# A nanobody against a Pseudomonas ECs1072 family protein

The target was an ECs1072 family phage-associated protein from Pseudomonas, possibly a single domain of it: MDVRRFRGSFWLPHEKASEAGQMNDIRERYWNFFNTINSQVEAVRGGPGMDLADINKIKNRSYQIYRMEIYLRDYRAKHAHPWESLTGVRAAHHRILAKFHWPIPAIEMLTVEQIFFALHDDIANHPIGPAAEQALANYGFPDMPTGDSLQGFLEKEWLPEIAARLLPKAHL

The starting nanobody was: QVQLQESGGGLVQAGGSLRLSCAASGNTFSRFDMGWYRQAPGKEREFVAAILNTGRTYYADSVKGRFTISRDNAKNTVYLQMNSLKPEDTAVYYCASNADKYWGQGTQVTVSS

Folding the sequences together gives this model.
Amino acid sequence: MDVRRFRGSFWLPHEKASEAGQMNDIRERYWNFFNTINSQVEAVRGGPGMDLADINKIKNRSYQIYRMEIYLRDYRAKHAHPWESLTGVRAAHHRILAKFHWPIPAIEMLTVEQIFFALHDDIANHPIGPAAEQALANYGFPDMPTGDSLQGFLEKEWLPEIAARLLPKAHL
Amino acid sequence: QVQLQESGGGLVQAGGSLRLSCAASGNTFSRFDMGWYRQAPGKEREFVAAILNTGRTYYADSVKGRFTISRDNAKNTVYLQMNSLKPEDTAVYYCASNADKYWGQGTQVTVSS
């Protein structure tokens, strides 16, 4: 007889009332994650003389990184094992290995720009879920105009440790 | 949806000052990058100033040093302080939200010499 079903702890009123609050909390975590990515991209790419078009390009890059990290989180959920967690860039490398079958040393030499290019459609087509979409509802993603993109991709724009710290876990 | 309403326009002599306001509706104003554009008759709409959700500001070269953008998140309002006005500043000024592509109806600023 399992008495833990009778603790009543999972009956707690806040569990029923927290469903809406839990969804708001998760959207805030995705917003904080996106905003931290955006602050990093602006720190690397921003400068005097920028206008709203330049600011839009920074937002579009930040959205690209946001989608990549959600993709890689979900990729890890499916492909990580006890002997290999696929942390950070290793998930992207493993996906590229599985997709293109390139030698591992060649994959390890890819720049950030080349990694994002190789996985361009993977991140564009991956469903990111309602909380991640709703967190950015006022930005018009993915309906931003094509051609509003930064040229090049500097290595410091993408810091996988931001996702390690701030990205909500899958299926929570 | 975000609704934007500009106010504070009018007629002013060259060298004078005006302060434009843009009231925004919505619960998430503090997350928006906000900006001002202007359009003179027969010209394309041009960027004037922006303020990011972080508070960082950007200006067109033609207004730098004379105009100041600011925001008050508690009042859901963006301001444009315009000093040392010139006749070439004459235009309809529009408040805009960068991500939502919403625009206000505009407020006329006329600078006479």
């Amino acid at each position: 007889m399992d008495v833990r079903r009778f603790r009543g702890s999972f009956w707690l009123p806040h569990e029923k009332a927290s469903e809406a609050g839990q969804m708001n909390d998760i959207r805030e975590r995705y917003w904080n994650f996106f905003n931290t990515i955006n602050s990093q991209v602006e720190a690397v790419r921003g400068g005097p003389g920028m206008d709203l078009a330049d600011i839009n390009k920074i937002k579009n890059r930040s959205y690209q990184i946001y989608r990549m990290e959600i993709y890689l989180r979900d990729y890890r959920a499916k492909h990580a094992h006890p002997w290999e967690s696929l942390t950070g860039v290793r998930a992207a490398h493993h996906r590229i290995l599985a997709k293109f079958h390139w030698p591992i040393p060649a994959i390890e030499m890819l720049t950030v720009e080349q990694i994002f290019f190789a996985l361009h459609d993977d991140i564009a087509n991956h469903p990111i879920g309602p909380a991640a979409e709703q967190a950015l509802a006022n930005y018009g993603f993915p309906d931003m105009p094509t051609g509003d993109s930064l040229q090049g991709f500097l290595e410091k724009e993408w810091l996988p440790e931001i996702a390690a710290r701030l990205l909500p876990k899958a299926h929570l | 949806q975000v609704q934007l309403q500009e106010s504070g326009g009018g007629l002013v002599q060259a060298g004078g000052s005006l302060r434009l306001s843009c009231a925004a509706s919505g619960n998430t104003f503090s997350r928006f990058d906000m900006g001002w554009y202007r359009q003179a008759p027969g010209k394309e709409r041009e960027f004037v100033a922006a303020i990011l959700n972080t508070g960082r500001t950007y200006y067109a070269d033609s207004v730098k040093g004379r105009f100041t953008i600011s925001r008050d998140n508690a009042k859901n309002t963006v301001y444009l302080q315009m000093n040392s006005l010139k006749p070439e500043d004459t235009a309809v000024y529009y408040c805009a939200s960068n991500a939502d592509k919403y625009w206000g109806q505009g407020t006329q600023v006329t600078v006479s010499s």

The site spanned several target helices and adjoining loops. Target L52 sat against the nanobody's framework, CDR2 and CDR3, while target E28, E42 and K59 formed salt bridges with CDR1 and CDR2.

All structures were modelled, and the effects on binding are estimates that have not been tested experimentally. Numbering is sequential along each chain and follows no antibody scheme. Each mutant was built on the baseline, the best design up to that point.

## Polar and aromatic contacts of the CDRs

With D33S+Y58F, the binder was predicted to rank far below the baseline. In CDR1, D33 had formed a salt bridge with target K59. In CDR2, Y58 had hydrogen-bonded to target E42 and packed against M50 and I55. The mutant, which could not be placed confidently, lacked both the charge and the tyrosine hydroxyl, so either loss could have been responsible.

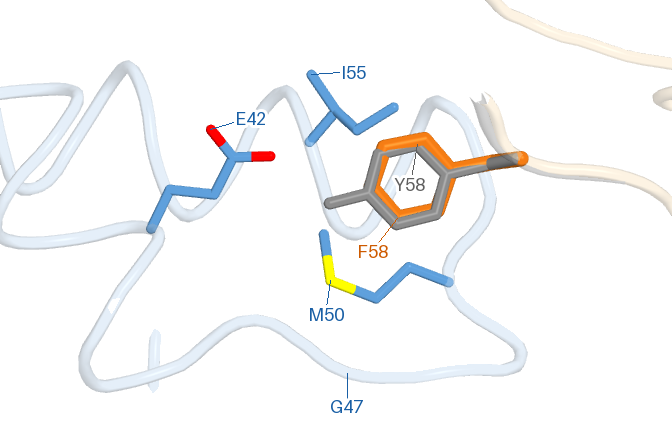
Y58F overlaid on the earlier pose near target E42, G47, M50 and I55, with the old side chain gray, the new one orange and target residues blue. Each close-up shows one of several predicted models, with close polar atoms joined by dashes; the text counts only contacts that most of the models share.

Carrying N53R+R56Y in CDR2, the binder formed a far weaker predicted interaction. N53 had hydrogen-bonded to target N35, and R56 had paired with target E42. Both replacements were bulky, but no reliable pose emerged to show their separate effects.

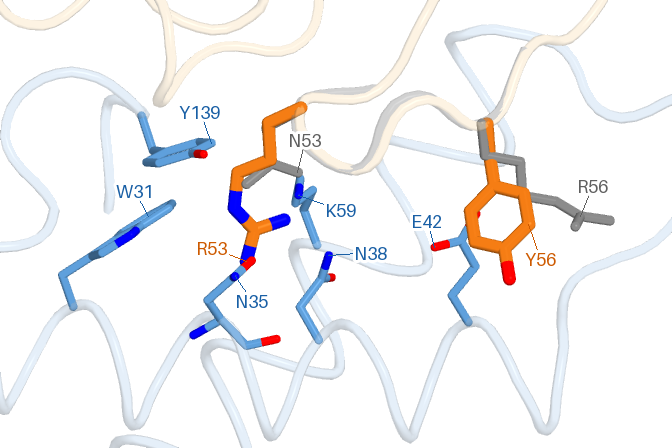
N53R+R56Y overlaid on the earlier pose near target W31, N35, E42 and K59.

Under R31I+N98H, binding was expected to be strongly disfavoured. CDR1's R31 had formed a salt bridge with target E28 and lain against W31, while CDR3's N98 had touched target L52 and hydrogen-bonded to N56. Isoleucine cannot form a salt bridge, and histidine changes the hydrogen-bonding geometry. Either might explain the uncertain pose.

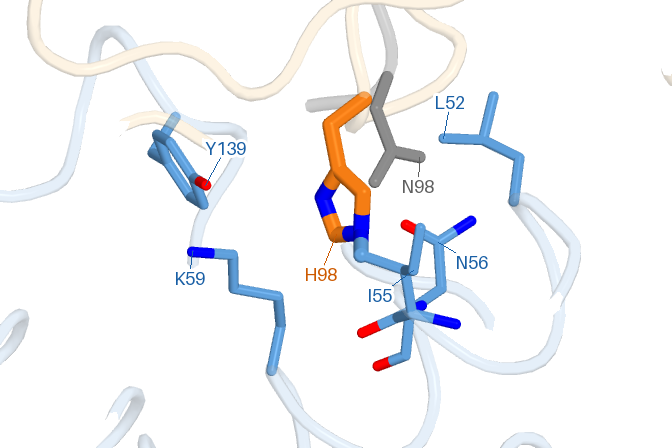
N98H with target L52, I55, N56, K59 and Y139.

With F32Y+L52M, the binder likely ranked above the baseline. In CDR1, Y32 packed against target N138 as phenylalanine had. In CDR2, the longer, flexible M52 kept leucine's contact with target I55 and also reached E42. Elsewhere, binder R31 gained a hydrogen bond to the backbone of target A135, and binder N53 gained one to target K59. Neither mutation could be credited alone, and both entered the baseline.

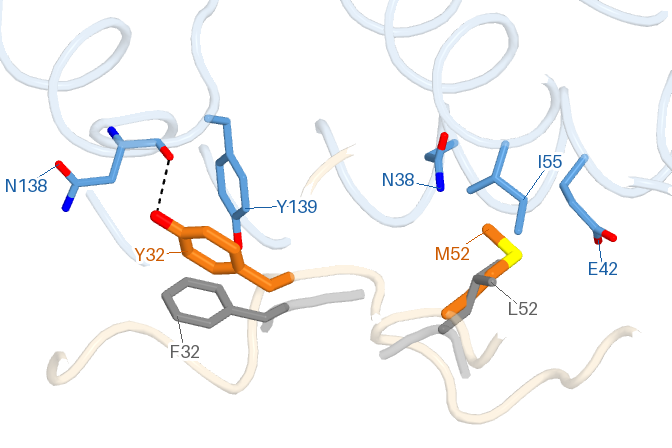
F32Y+L52M with target N38, E42, I55, N138 and Y139.

## CDR3, CDR1 and neighbouring positions

Carrying D100L, the binder formed a stronger modelled interaction than the baseline. This CDR3 aspartate had only grazed target L52 and A53, whereas leucine packed against target L52. Binder Y58 also gained contact with target G47. A hydrocarbon side chain probably suited the nonpolar patch better than a carboxylate, which is costly to shield from water. D100L was kept.

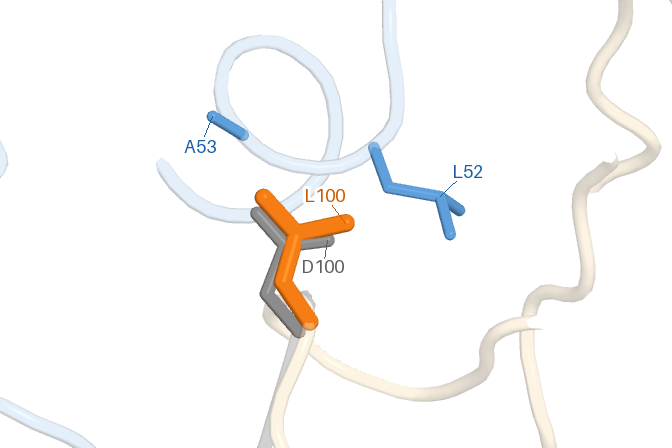
D100L with target L52 and A53.

Under Y59R+S97R, the interaction was predicted to be disfavoured. CDR2 position 59 brushed target G49 both before and after, while CDR3 position 97 exchanged a faint contact with target L52 for one with N138. Neither arginine found a salt bridge, but these marginal contacts did not explain the decline.

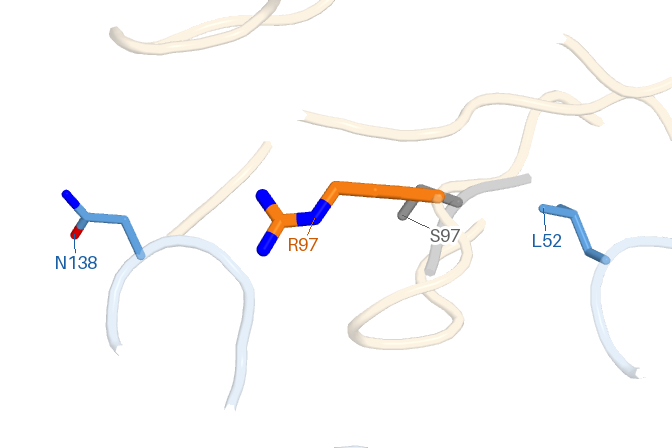
S97R with target L52 and N138.

With D33N, the binder likely ranked far below the baseline. D33 had packed against target I55, hydrogen-bonded to Y139 and paired with K59. Asparagine is about the same size but neutral, and the mutant had no dependable pose. Together with the earlier serine mutant, this suggested that the negative charge mattered.

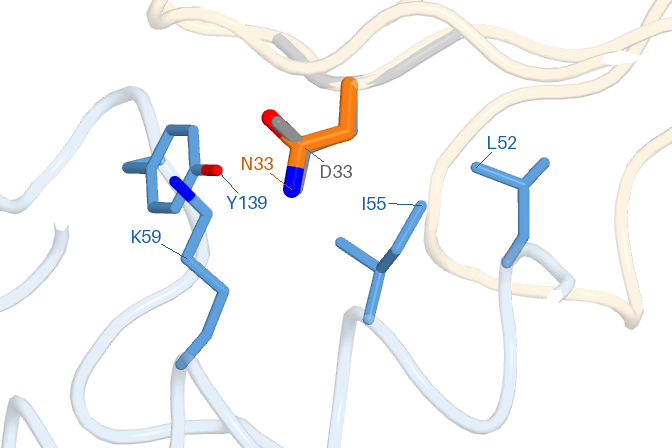
D33N overlaid on the earlier pose near target L52, I55, K59 and Y139.

Carrying R31I+A96W, the binder made a far weaker predicted interaction, and its position was uncertain. R31 had engaged target E28, W31, A135 and Y139 through a salt bridge, packing and hydrogen bonds. A96, at the base of CDR3, had scarcely reached target L52, and tryptophan may have crowded that space. R31I had now appeared in two poor mutants, though never alone.

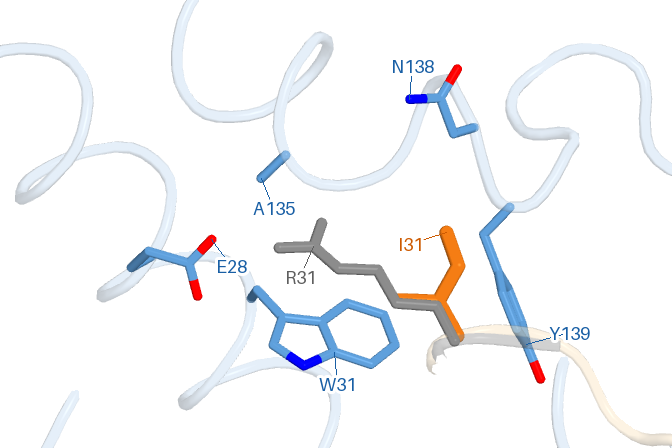
R31I overlaid on the earlier pose near target E28, W31, A135, N138 and Y139.

## CDR2 and the edges of the site

Under R56Q, binding was expected to be favoured. Glutamine still packed against target E42 but gave up arginine's salt bridge, so the contacts did not account for the gain. An exposed salt bridge can contribute little when water competes for both charges, and this one appeared dispensable. R56Q joined the baseline.

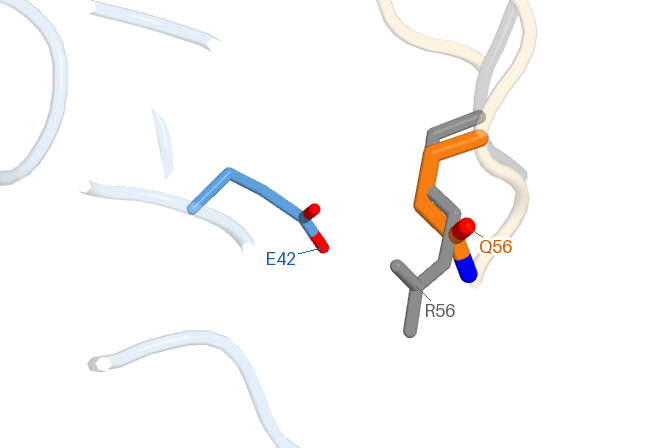
R56Q with target E42.

With T28I+S97K, the binder was predicted to rank far below the baseline. CDR1's T28 had lightly touched target N138, and S97 had lightly touched target L52. Such small contacts did not explain why no convincing pose remained. As with arginine earlier, a long cation at position 97 may have fitted poorly, but both mutants carried a second change.

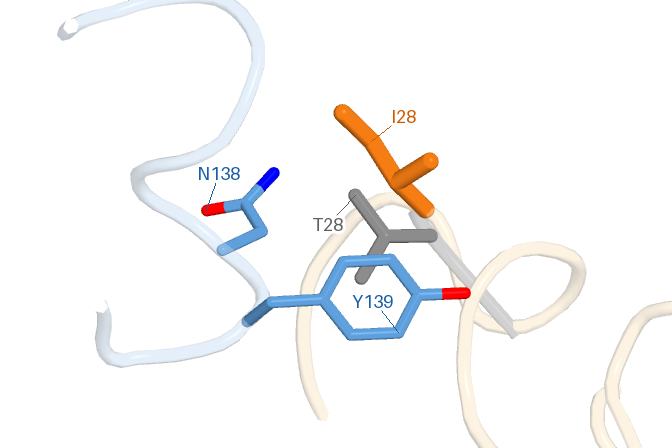
T28I with target N138 and Y139.

Carrying M52N+K101Q, the binder formed a stronger computed interaction than the baseline. N52 traded methionine's packing on target E42 and I55 for a hydrogen bond to E42, a natural partner for an amide. In CDR3, K101 had made no lasting contact, whereas Q101 rested against target P145. Binder D33 gained packing on target Y139 while binder Y32 lost it. Target P48 gained packing from binder Y58 and a backbone-to-backbone hydrogen bond with binder Y59. Both mutations were carried forward, their separate contributions unknown.

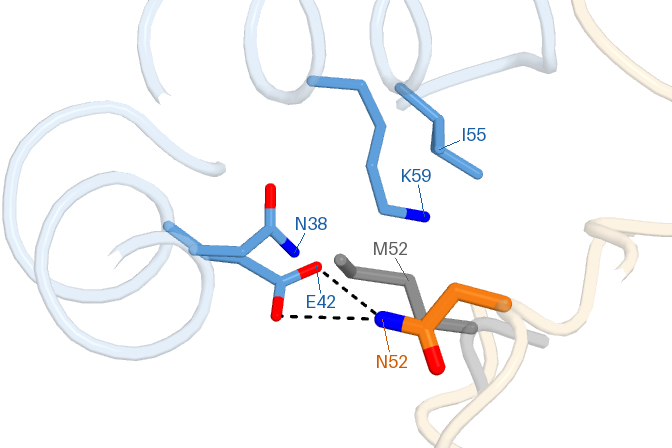
M52N with target N38, E42, I55 and K59.

Under N53G, the modelled interaction was strongly disfavoured. N53 had hydrogen-bonded to target N35 and K59, while glycine only skimmed Y139. Binder D33 also lost its hydrogen bond and packing with target Y139, and binder N52 lost its bond to target E42. New packing by binder R31 and Y32 around target Y139 did not compensate. The asparagine therefore seemed to support a wider polar network.

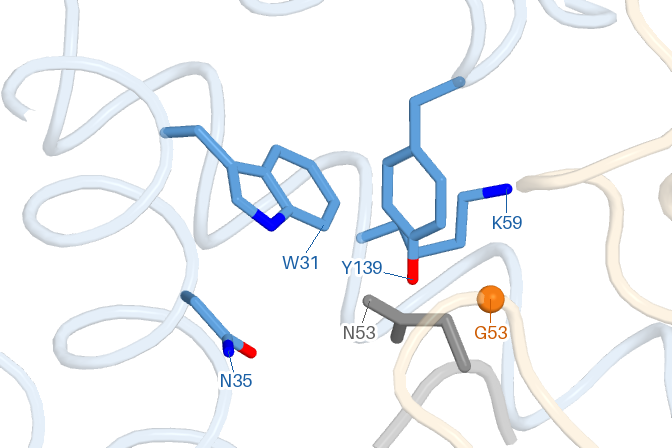
N53G with target W31, N35, K59 and Y139.

With Y58M, the binder likely ranked far below the baseline and had no settled pose. Y58 had covered target G47, P48, M50 and I55 while hydrogen-bonding to E42. Methionine offers neither a flat ring nor a hydroxyl. The earlier phenylalanine mutant also lacked the hydroxyl, but its accompanying mutation left the importance of that group unresolved.

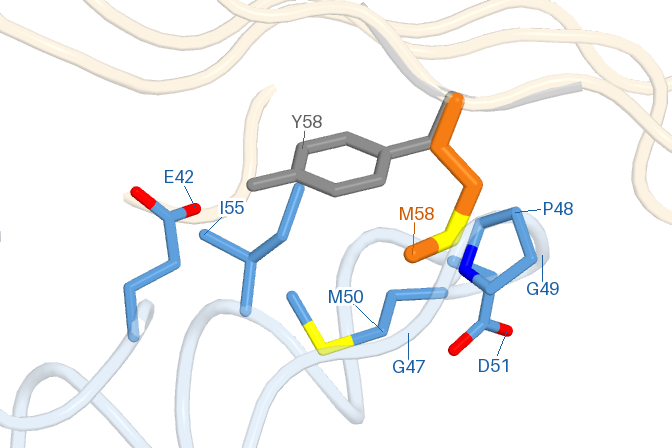
Y58M overlaid on the earlier pose near target E42, G47, P48, M50 and I55.

## Around target L52, N56 and N35

Carrying N52I+A99D, the binder formed a far weaker predicted interaction, with no trustworthy pose. Isoleucine could not keep N52's hydrogen bond to target E42, and aspartate put a charge where CDR3's A99 had packed against target N56. Earlier baselines had tolerated leucine and methionine at binder position 52, so isoleucine's branching or the new charge may have mattered more than hydrophobicity.

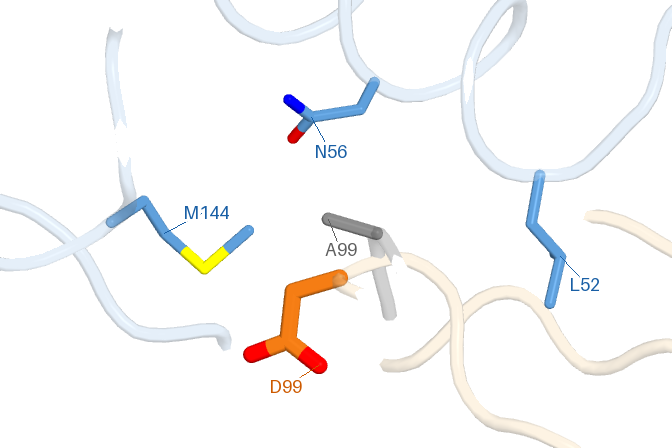
A99D overlaid on the earlier pose near target L52, N56 and M144.

Under S97P, binding was expected to be strongly disfavoured, and the pose became unreliable. The serine's marginal contact with target L52 offered little explanation. Proline restricts the backbone and removes its amide hydrogen, so it may have distorted the base of CDR3. The arginine, lysine and proline results were all consistent with a position that preferred a small, unconstrained residue.

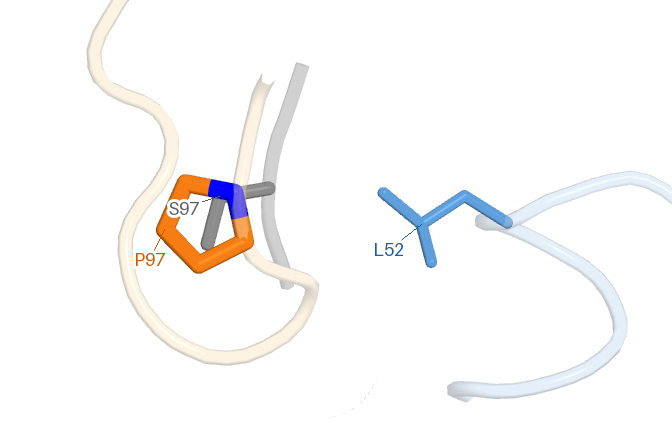
S97P with target L52.

With G35L, the binder was predicted to rank far below the baseline. G35, at the end of CDR1, had lain just within reach of target L52. The mutant could not be positioned with confidence, perhaps because the added side chain filled space that the target's leucine needed.

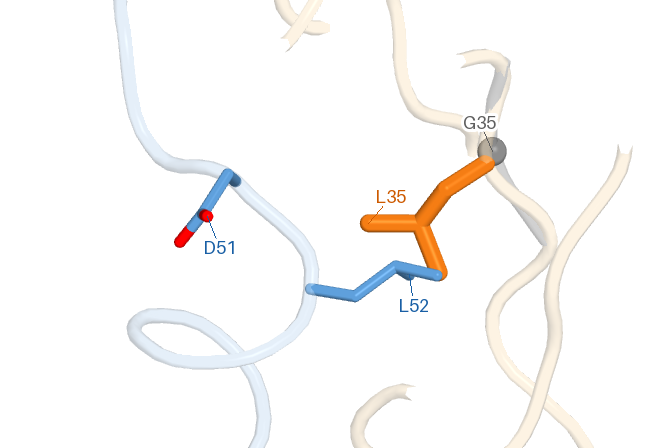
G35L overlaid on the earlier pose near target D51 and L52.

Carrying N53I, the binder formed a far weaker modelled interaction than the baseline. Isoleucine packed against target W31 and Y139 but could not make asparagine's hydrogen bonds to N35 and K59. Binder D33 again lost its hydrogen bond and packing with target Y139, and binder Y58 lost contact with target P48. As with glycine, new packing apparently could not replace the polar network.

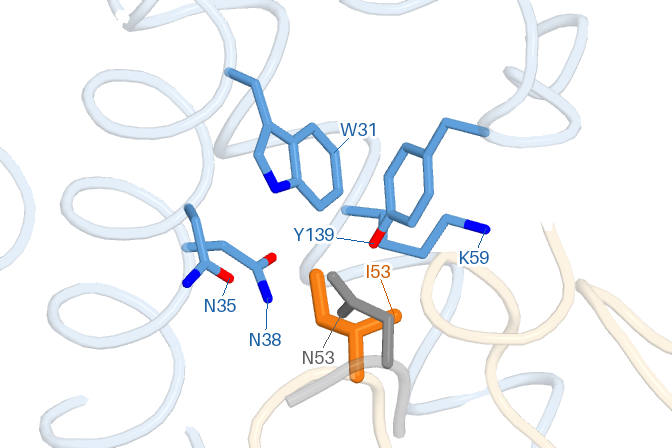
N53I with target W31, N35, N38, K59 and Y139.

## The whole interface

The best design carried F32Y+L52N+R56Q+D100L+K101Q relative to the start. It was predicted to bind far better than the starting nanobody, with a confidently modelled interface.

Its sequence was: QVQLQESGGGLVQAGGSLRLSCAASGNTFSRYDMGWYRQAPGKEREFVAAINNTGQTYYADSVKGRFTISRDNAKNTVYLQMNSLKPEDTAVYYCASNALQYWGQGTQVTVSS

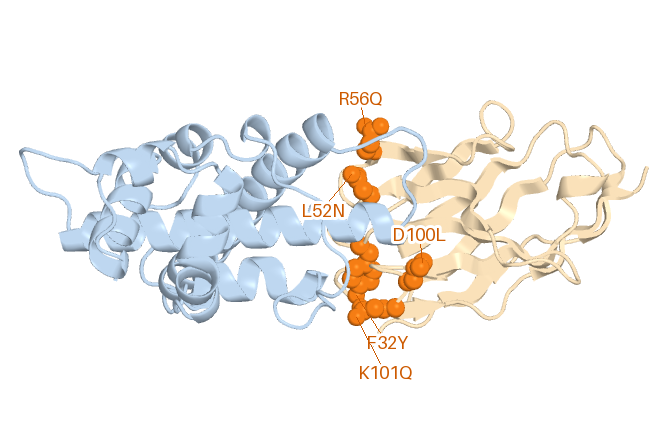
The final complex, with the target pale blue, the binder pale orange and side chains that differ from the start shown as orange spheres.

The predictions favoured a binder with a negative charge at position 33 for target K59, an asparagine at 53 linking target N35 and K59, and a tyrosine at 58 covering the target's G47–M50 loop while bonding to E42. Position 100 preferred a hydrophobic side chain against target L52, which framework Y37 also contacted. Neutral glutamine outperformed arginine at 56. Arginine at 31 facing target E28, asparagine at 52 facing target E42, and glutamine at 101 beside target P145 also looked useful, although that evidence came only from paired mutations.

The predictions argued against neutralizing binder D33, replacing the polar side chain of N53, or exchanging Y58 for a flexible chain. They also disfavoured bulk at binder position 35 and proline at 97. Large residues at 96 or 97 and a negative charge at 99 were less certain liabilities, since none was tested alone.